# Fitting a nanobody to a DUF5615 protein

A surface that mixes greasy and polar groups poses a chemical problem: a binder gains by burying the first kind, but pays for burying the second unless it supplies hydrogen-bond partners. The target here, a DUF5615 domain-containing protein from Cytophagia, presented such a surface to a 122-residue nanobody. All structures and outcomes below came from computer prediction, and none from laboratory measurement.

Target sequence: MKLLLDENVDVRFKFRFENTIHEVFTVRDMEWNGIKNGKLLQLAAEKGFNAFLCVDKNLPYQQNLTTLALPVIVLNVHRNVLPSLKQLLPDLLVLLNQTLKNQVYIVG

Starting nanobody: QVQLVESGGGSVQPGESLRLSCQASGRISDFATVAWYRQAPGKQRELVARITSDGSTEYGDSAWGRFTISRDNTRNTVYLQMTSLNVEDTAVYYCNGFRNVDRIFGILRVYWGRGTQVTVSS

The predicted pose of the binder on its target:
């Protein structure tokens, strides 16, 4: 999959996908900082992204979920730090091996 | 706080059978899907069987013809009946579920059990 990490996800998390088939980019890598979430998801879909990964638990409630442009995965961690994100990686990788609907998935 | 708890693992000899149980502390009917995955030492987690809320099933290549997944909503349990076990089936077996947390907005939460060990050895 081609994955977009939200700016608030620790950038070092993308390197945990090195030995996988997934290509991972950050919002910063794309120079999309400051783009509003609805527009951001639309742009990501247009650029061939397959999912958006974030840590913002409120993001699903800020979206028009009837028109979600791509799957949104919320990484539900108590602390937004690399060790906590790494603990979700096995569960996340299993989820990513499935065809995802344009829905919100909460991991963790 | 919803949890998935596996049980029924153990040590058996080749050719024997085991039945694994995955029990939800909430209602199992709230799950859009429930699945069994397994992970052998040094391998990635792989799908064994999946059951959807409408009763549709899917099986991984290694499980086809030997394993049966079923759901019992009255017991809040999903079962994996394993037959003709061999040493390659030795793994930790994990229960996985996608729970509807908001059916109106289509929000799913992913749950994993802690796993149950199955060991097949002669």
């Amino acid at each position: 999959m081609k994955l977009l990490l939200d700016e608030n996800v620790d950038v070092r998390f993308k390197f945990r996908f090195e030995n996988t088939i997934h290509e991972v980019f950050t919002v910063r890598d794309m120079e999309w900082n400051g783009i509003k979430n609805g527009k951001l998801l639309q742009l990501a879909a247009e650029k061939g992204f397959n999912a958006f990964l974030c840590v913002d638990k409120n993001l699903p409630y800020q979206q028009n979920l009837t028109t979600l442009a791509l799957p949104v995965i919320v990484l539900n961690v108590h602390r937004n730090v690399l060790p906590s994100l790494k603990q979700l990686l096995p569960d996340l990788l299993v989820l990513l091996n499935q065809t995802l609907k344009n829905q919100v998935y909460i991991v963790g | 706080q919803v949890q998935l708890v596996e049980s029924g693992g153990g040590s058996v000899q080749p050719g024997e059978s085991l039945r694994l149980s995955c029990q939800a502390s909430g209602r199992i009917s709230d799950f859009a899907t429930v699945a069994w995955y397994r992970q052998a030492p040094g391998k990635q987690r792989e799908l064994v069987a999946r059951i959807t809320s409408d009763g549709s099933t899917e099986y991984g290549d290694s499980a086809w013809g030997r394993f049966t997944i079923s759901r019992d909503n009255t017991r809040n349990t999903v079962y994996l009946q394993m037959t003709s076990l061999n040493v390659e089936d030795t793994a930790v077996y994990y229960c996985n579920g996608f729970r509807n947390v908001d059916r109106i907005f289509g929000i799913l939460r992913v749950y994993w059990g802690r796993g149950t060990q199955v060991t097949v050895s002669s």

Residues are numbered sequentially along each chain, without an antibody numbering scheme. Each step mutated the working design, the best nanobody up to that point, and was judged against it. The starting nanobody had no reliable placement on the target.

## Step 1: L108P

L108P, in the nanobody's CDR3 loop, came out behind in the prediction. Proline restricts the backbone and removes an amide hydrogen, but neither version docked convincingly, so no contact could be blamed.

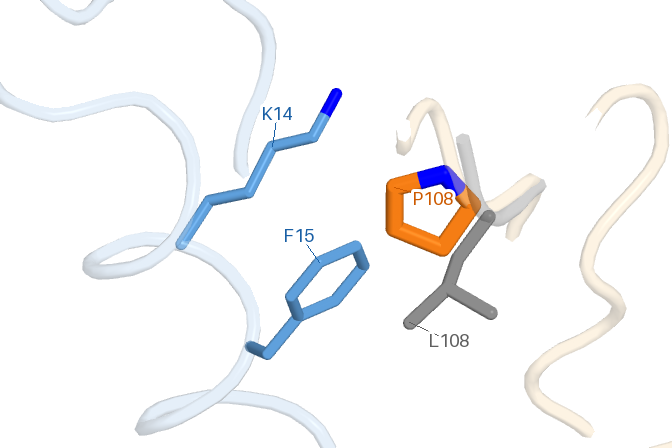
L108P near target Lys14 and Phe15, with the old binder laid onto the new pose, the old side chain gray, the new one orange and target residues blue. Dashes in these pictures mark polar contacts in a single prediction; the text goes by what most predictions agree on, which may be fewer bonds.

## Step 2: R50L, I107Y, L108F, V110I

R50L in CDR2, with I107Y, L108F and V110I in CDR3, was inferior by the score. The set removed a charge and added aromatic bulk without settling the nanobody anywhere, and its members could not be judged separately.

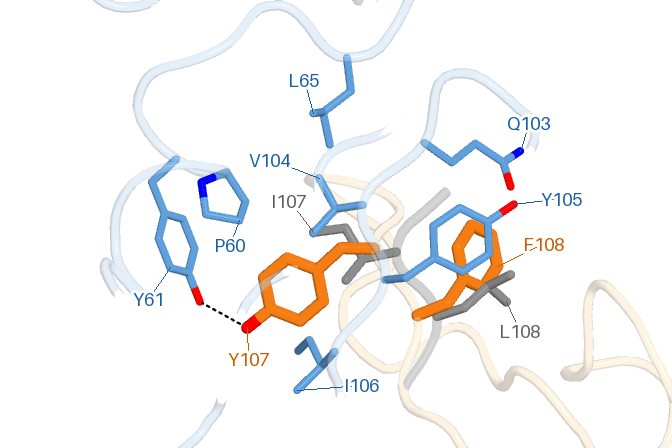
I107Y and L108F near target Pro60, Tyr61, Val104 and Tyr105.

## Step 3: G106D, I107L, R109L, V110L

Combining G106D, I107L, R109L and V110L left the prediction about level. CDR3 became more acidic and richer in leucine, yet its placement stayed uncertain, and the starting design was retained.

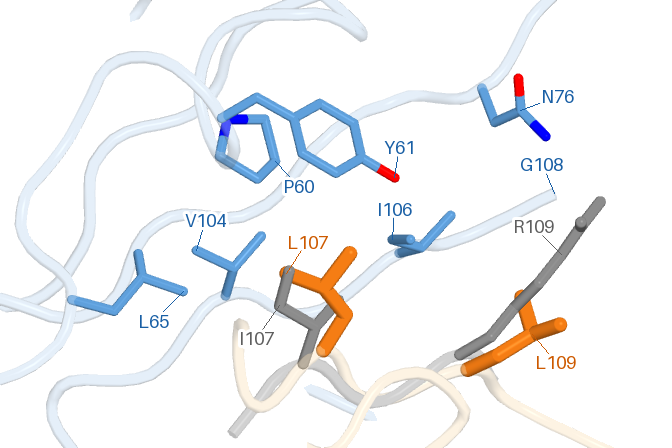
I107L and R109L near target Pro60, Tyr61, Ile106 and Gly108.

## Step 4: R50V, F105Y, I107F, R109V

Together, R50V, F105Y, I107F and R109V were expected to hurt. Valines replaced two arginines, making the binder's loops greasier, but no dependable interface emerged to explain the result.

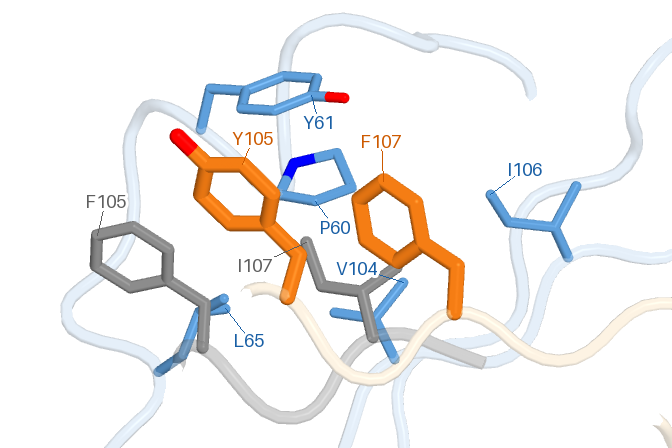
I107F and F105Y near target Pro60, Tyr61 and Leu65.

## Step 5: L108F

With L108F alone, predicted binding was weaker. Like proline, an aromatic ring fared worse than the binder's Leu108, though without a trustworthy structure the reason remained open.

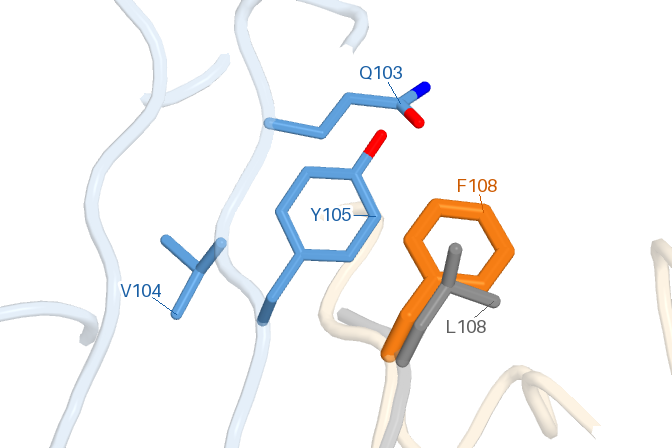
L108F near target Gln103, Val104 and Tyr105.

## Step 6: R109K

R109K made little difference to the score. Lysine preserved this CDR3 position's positive charge, the docking remained unresolved, and arginine stayed.

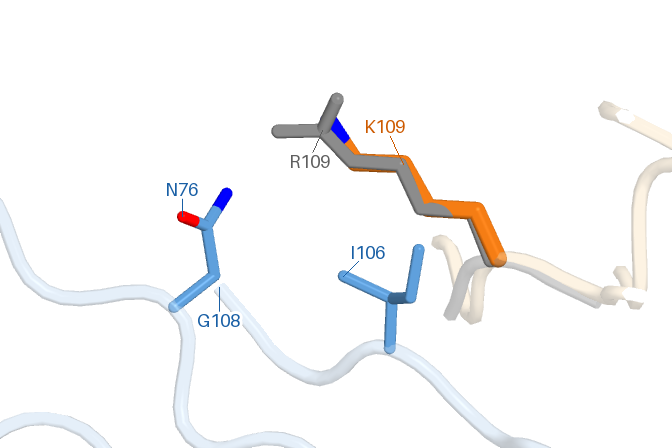
R109K near target Asn76, Ile106 and Gly108.

## Step 7: R50G, F98G, F105L, I107L

The set R50G, F98G, F105L and I107L was expected to reduce affinity. It stripped away two large side chains and the ring at binder position 105, again without yielding a credible complex. The starting nanobody remained the working design.

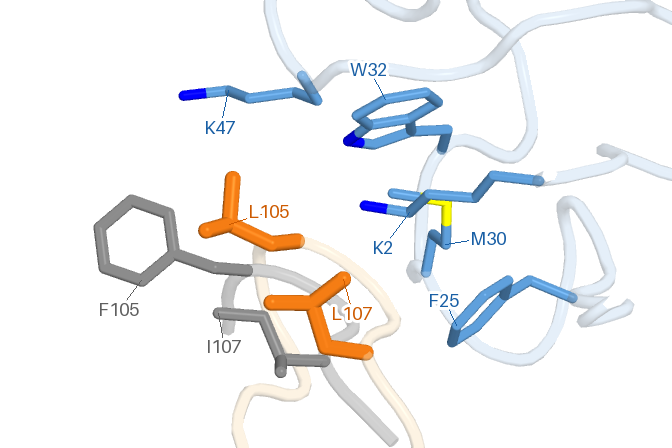
I107L and F105L near target Phe25, Met30 and Trp32, with the old binder laid onto the new pose.

## Step 8: V110M

V110M, in CDR3, came out far ahead in the prediction and became the working design. The nanobody now had a well-defined placement. Its Met110 lay against the target's helical Asp91, Val94 and Leu95, while its backbone hydrogen-bonded to that of target Ile106, in a strand.

Methionine is longer and more flexible than valine, and unbranched. It plausibly reached the helix while letting the main chain pair with the strand, tying two parts of the site together.

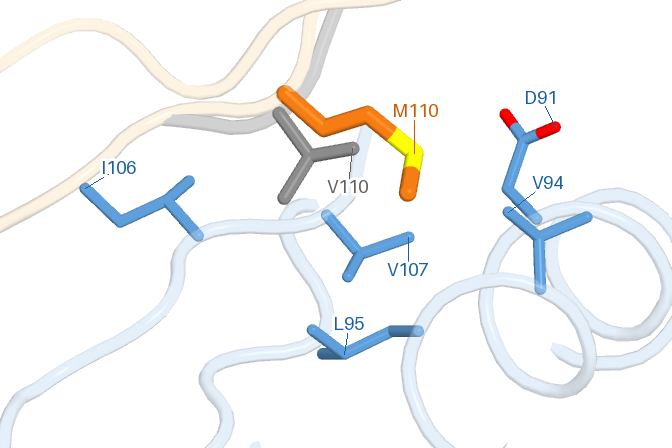
V110M near target Asp91, Val94, Leu95 and Ile106.

## Step 9: G106N

G106N was roughly neutral in the prediction and was not kept. The binder's Gly106 had formed a backbone hydrogen bond with target Val104; asparagine gave this up and rested against target Gln103. The two effects may have cancelled.

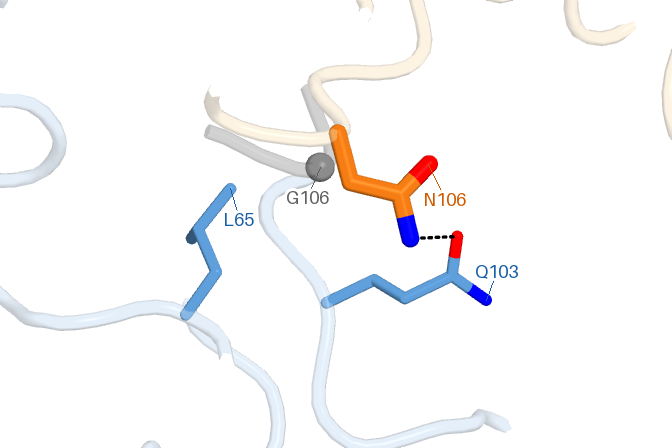
G106N near target Leu65 and Gln103.

## Step 10: M110I

After M110I, predicted binding was far weaker, so methionine stayed. Isoleucine still touched target Asp91 and Val94, but lost Leu95 and the backbone bond to Ile106. Elsewhere, binder Gly106 lost its bond to target Val104, and binder Phe98 shifted from target Tyr105 to Gln98.

Isoleucine is also hydrophobic, so shape was the likelier problem: a shorter side chain, branched next to the backbone, seemed unable to serve helix and strand at once.

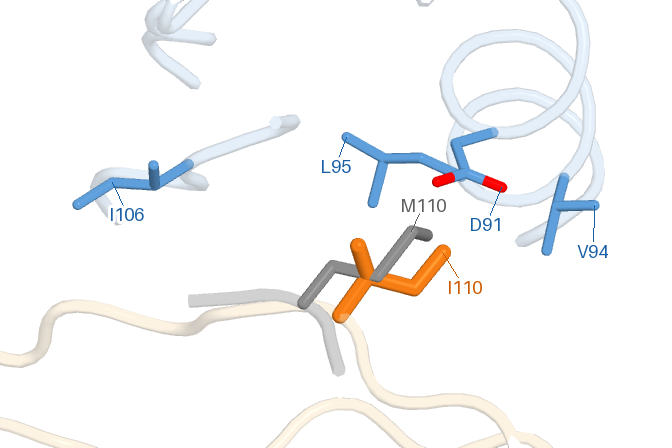
M110I near target Asp91, Val94, Leu95 and Ile106.

## Step 11: F98L

F98L, near the start of CDR3, was superior by the score and was carried forward. Leucine met the same target residues as phenylalanine, Leu95 and Tyr105, and binder Leu108 gained contact with target Gln103. The smaller side chain may have filled this hydrophobic spot while allowing the loop to sit more snugly.

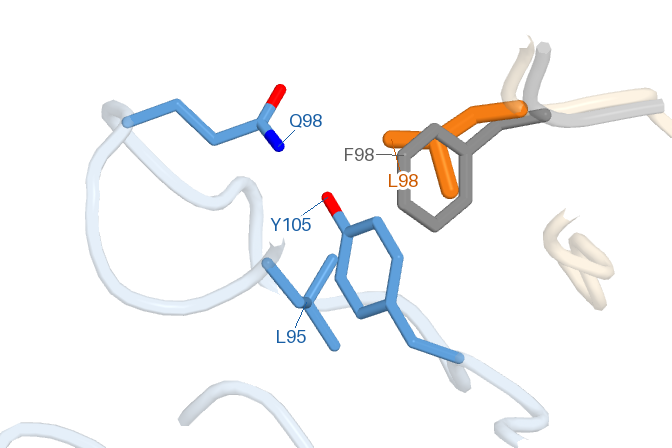
F98L near target Leu95, Gln98 and Tyr105.

## Step 12: F31W

F31W, in CDR1, was expected neither to help nor to hurt. Neither ring made lasting contact with the target, so the extra bulk apparently had nothing to engage. Phe31 was retained.

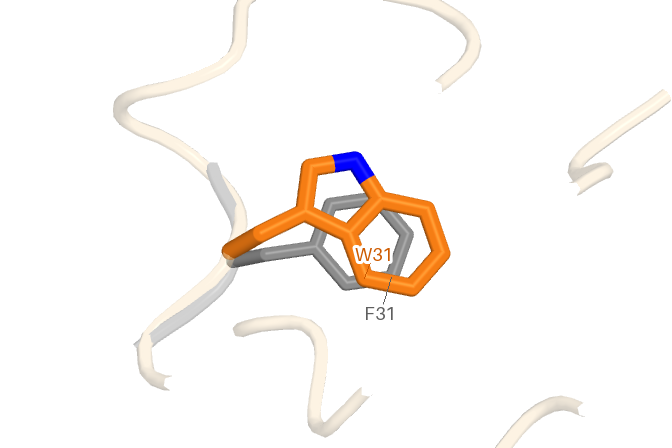
F31W, with no target residue close enough to be drawn.

## Step 13: T33Q, N100I, I104R, F105Y

T33Q in CDR1, with N100I, I104R and F105Y in CDR3, was expected to enhance affinity, and all four joined the working design. Binder Thr33 had only grazed target Gln98, whereas the longer glutamine hydrogen-bonded to it. Binder Tyr105 kept phenylalanine's contact with target Tyr61 and added Pro60, whose ring is a good partner for aromatics.

Binder position 100 had no persistent contact before or after, and Arg104 gave up isoleucine's faint touch on target Leu65. The new contacts offered a plausible explanation, but no single mutation could be credited.

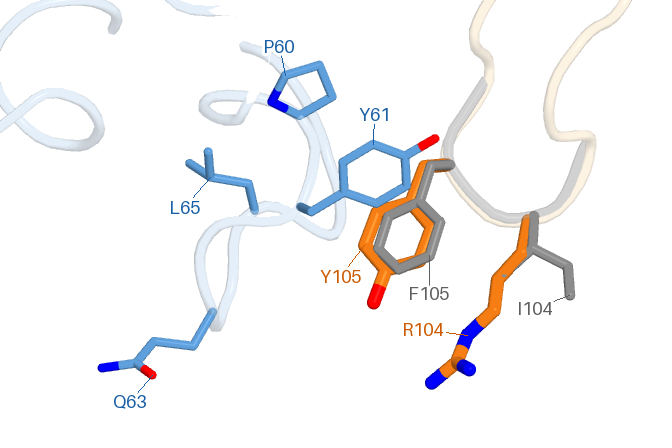
F105Y and I104R near target Pro60, Tyr61, Gln63 and Leu65.

## Step 14: L98V

L98V fell far behind in the prediction and was discarded. The nanobody docked differently, with valine against target Ile106 instead of Leu95 and Tyr105. Phenylalanine and leucine had both spanned that pair, so valine was probably too short to hold the arrangement.

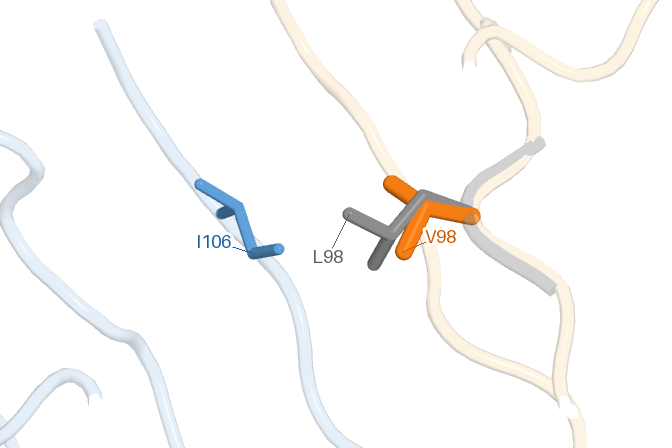
L98V near target Ile106, with the old binder laid onto the new pose.

## Step 15: M110V

Reversing the earlier mutation with M110V was inferior by the score. Valine kept target Leu95 and the backbone bond to Ile106 but no longer reached Asp91. Binder Leu98 also lost target Leu95, and binder Tyr105 traded target Pro60 for Leu65. As with isoleucine, a short, branched residue appeared to unsettle contacts beyond its own, and Met110 remained.

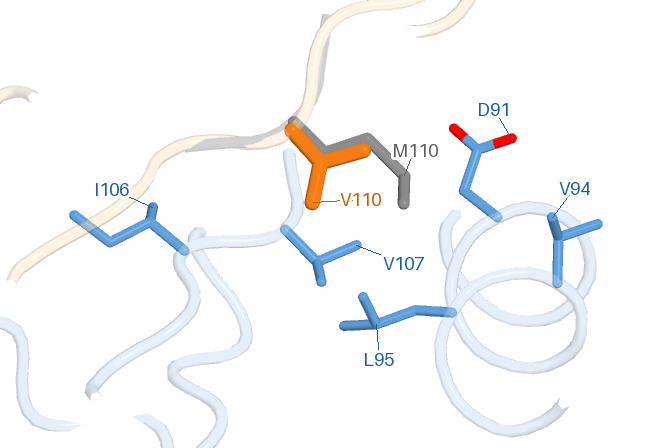
M110V near target Asp91, Val94, Leu95 and Ile106.

## Step 16: R109Y

R109Y was expected to reduce affinity and was dropped. Both side chains leaned on target Ile106, but only arginine hydrogen-bonded to the backbone of Gly108, the last residue of the target chain. Binder Tyr105 also lost target Pro60. Arginine's flexible stem and polar tip probably suited this spot better than a rigid ring.

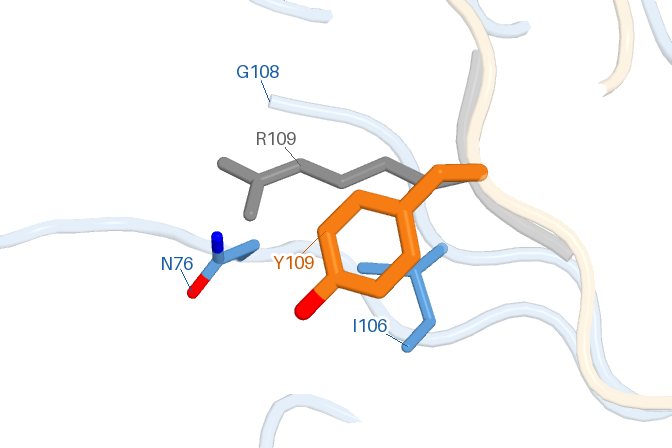
R109Y near target Asn76, Ile106 and Gly108.

## Step 17: G106N

Tried on the updated working design, G106N again left predicted binding about unchanged, and glycine stayed. This time asparagine touched target Gln103 and preserved the backbone bond to Val104, while binder Tyr105 lost target Pro60. That loss therefore seemed insufficient by itself to explain the preceding two outcomes.

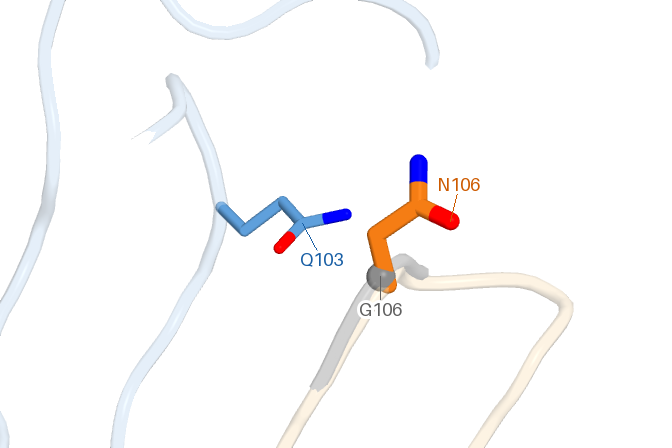
G106N near target Gln103.

## The resulting design

The best design overall came from step 13 and carried T33Q, F98L, N100I, I104R, F105Y and V110M. It was far superior to the start by the score, with a confidently predicted interface.

Final nanobody: QVQLVESGGGSVQPGESLRLSCQASGRISDFAQVAWYRQAPGKQRELVARITSDGSTEYGDSAWGRFTISRDNTRNTVYLQMTSLNVEDTAVYYCNGLRIVDRRYGILRMYWGRGTQVTVSS

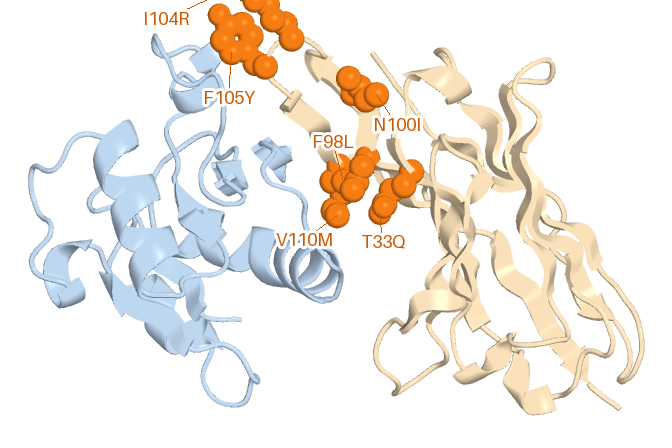
The whole final complex, with the target pale blue, the binder pale orange and side chains that differ from the start as orange spheres.

## What this target wants

The predictions favor a CDR3 that pairs with the target's strand, using backbone hydrogen bonds from binder Gly106, Leu108 and Met110 to target Val104 and Ile106. Two hydrophobic side chains anchor it: a long, unbranched methionine at 110, reaching target Asp91 and Leu95, and a medium-sized leucine at 98, spanning target Leu95 and Tyr105.

Around this core, the modelled binder sets Ile107 and an aromatic residue at 105 against target Pro60 and Tyr61. Arg109 donates a hydrogen bond to target Gly108, and Gln33 and Arg50 meet target Gln98. The framework also participates: Tyr37 and Trp112 cover target Val94, and Trp112 hydrogen-bonds to target Asp91.

The predictions argue against valine or isoleucine at binder position 110, valine at 98 and tyrosine at 109, and, with less structural support, against proline or phenylalanine at 108. Extra bulk at 31 or asparagine at 106 offers no expected gain.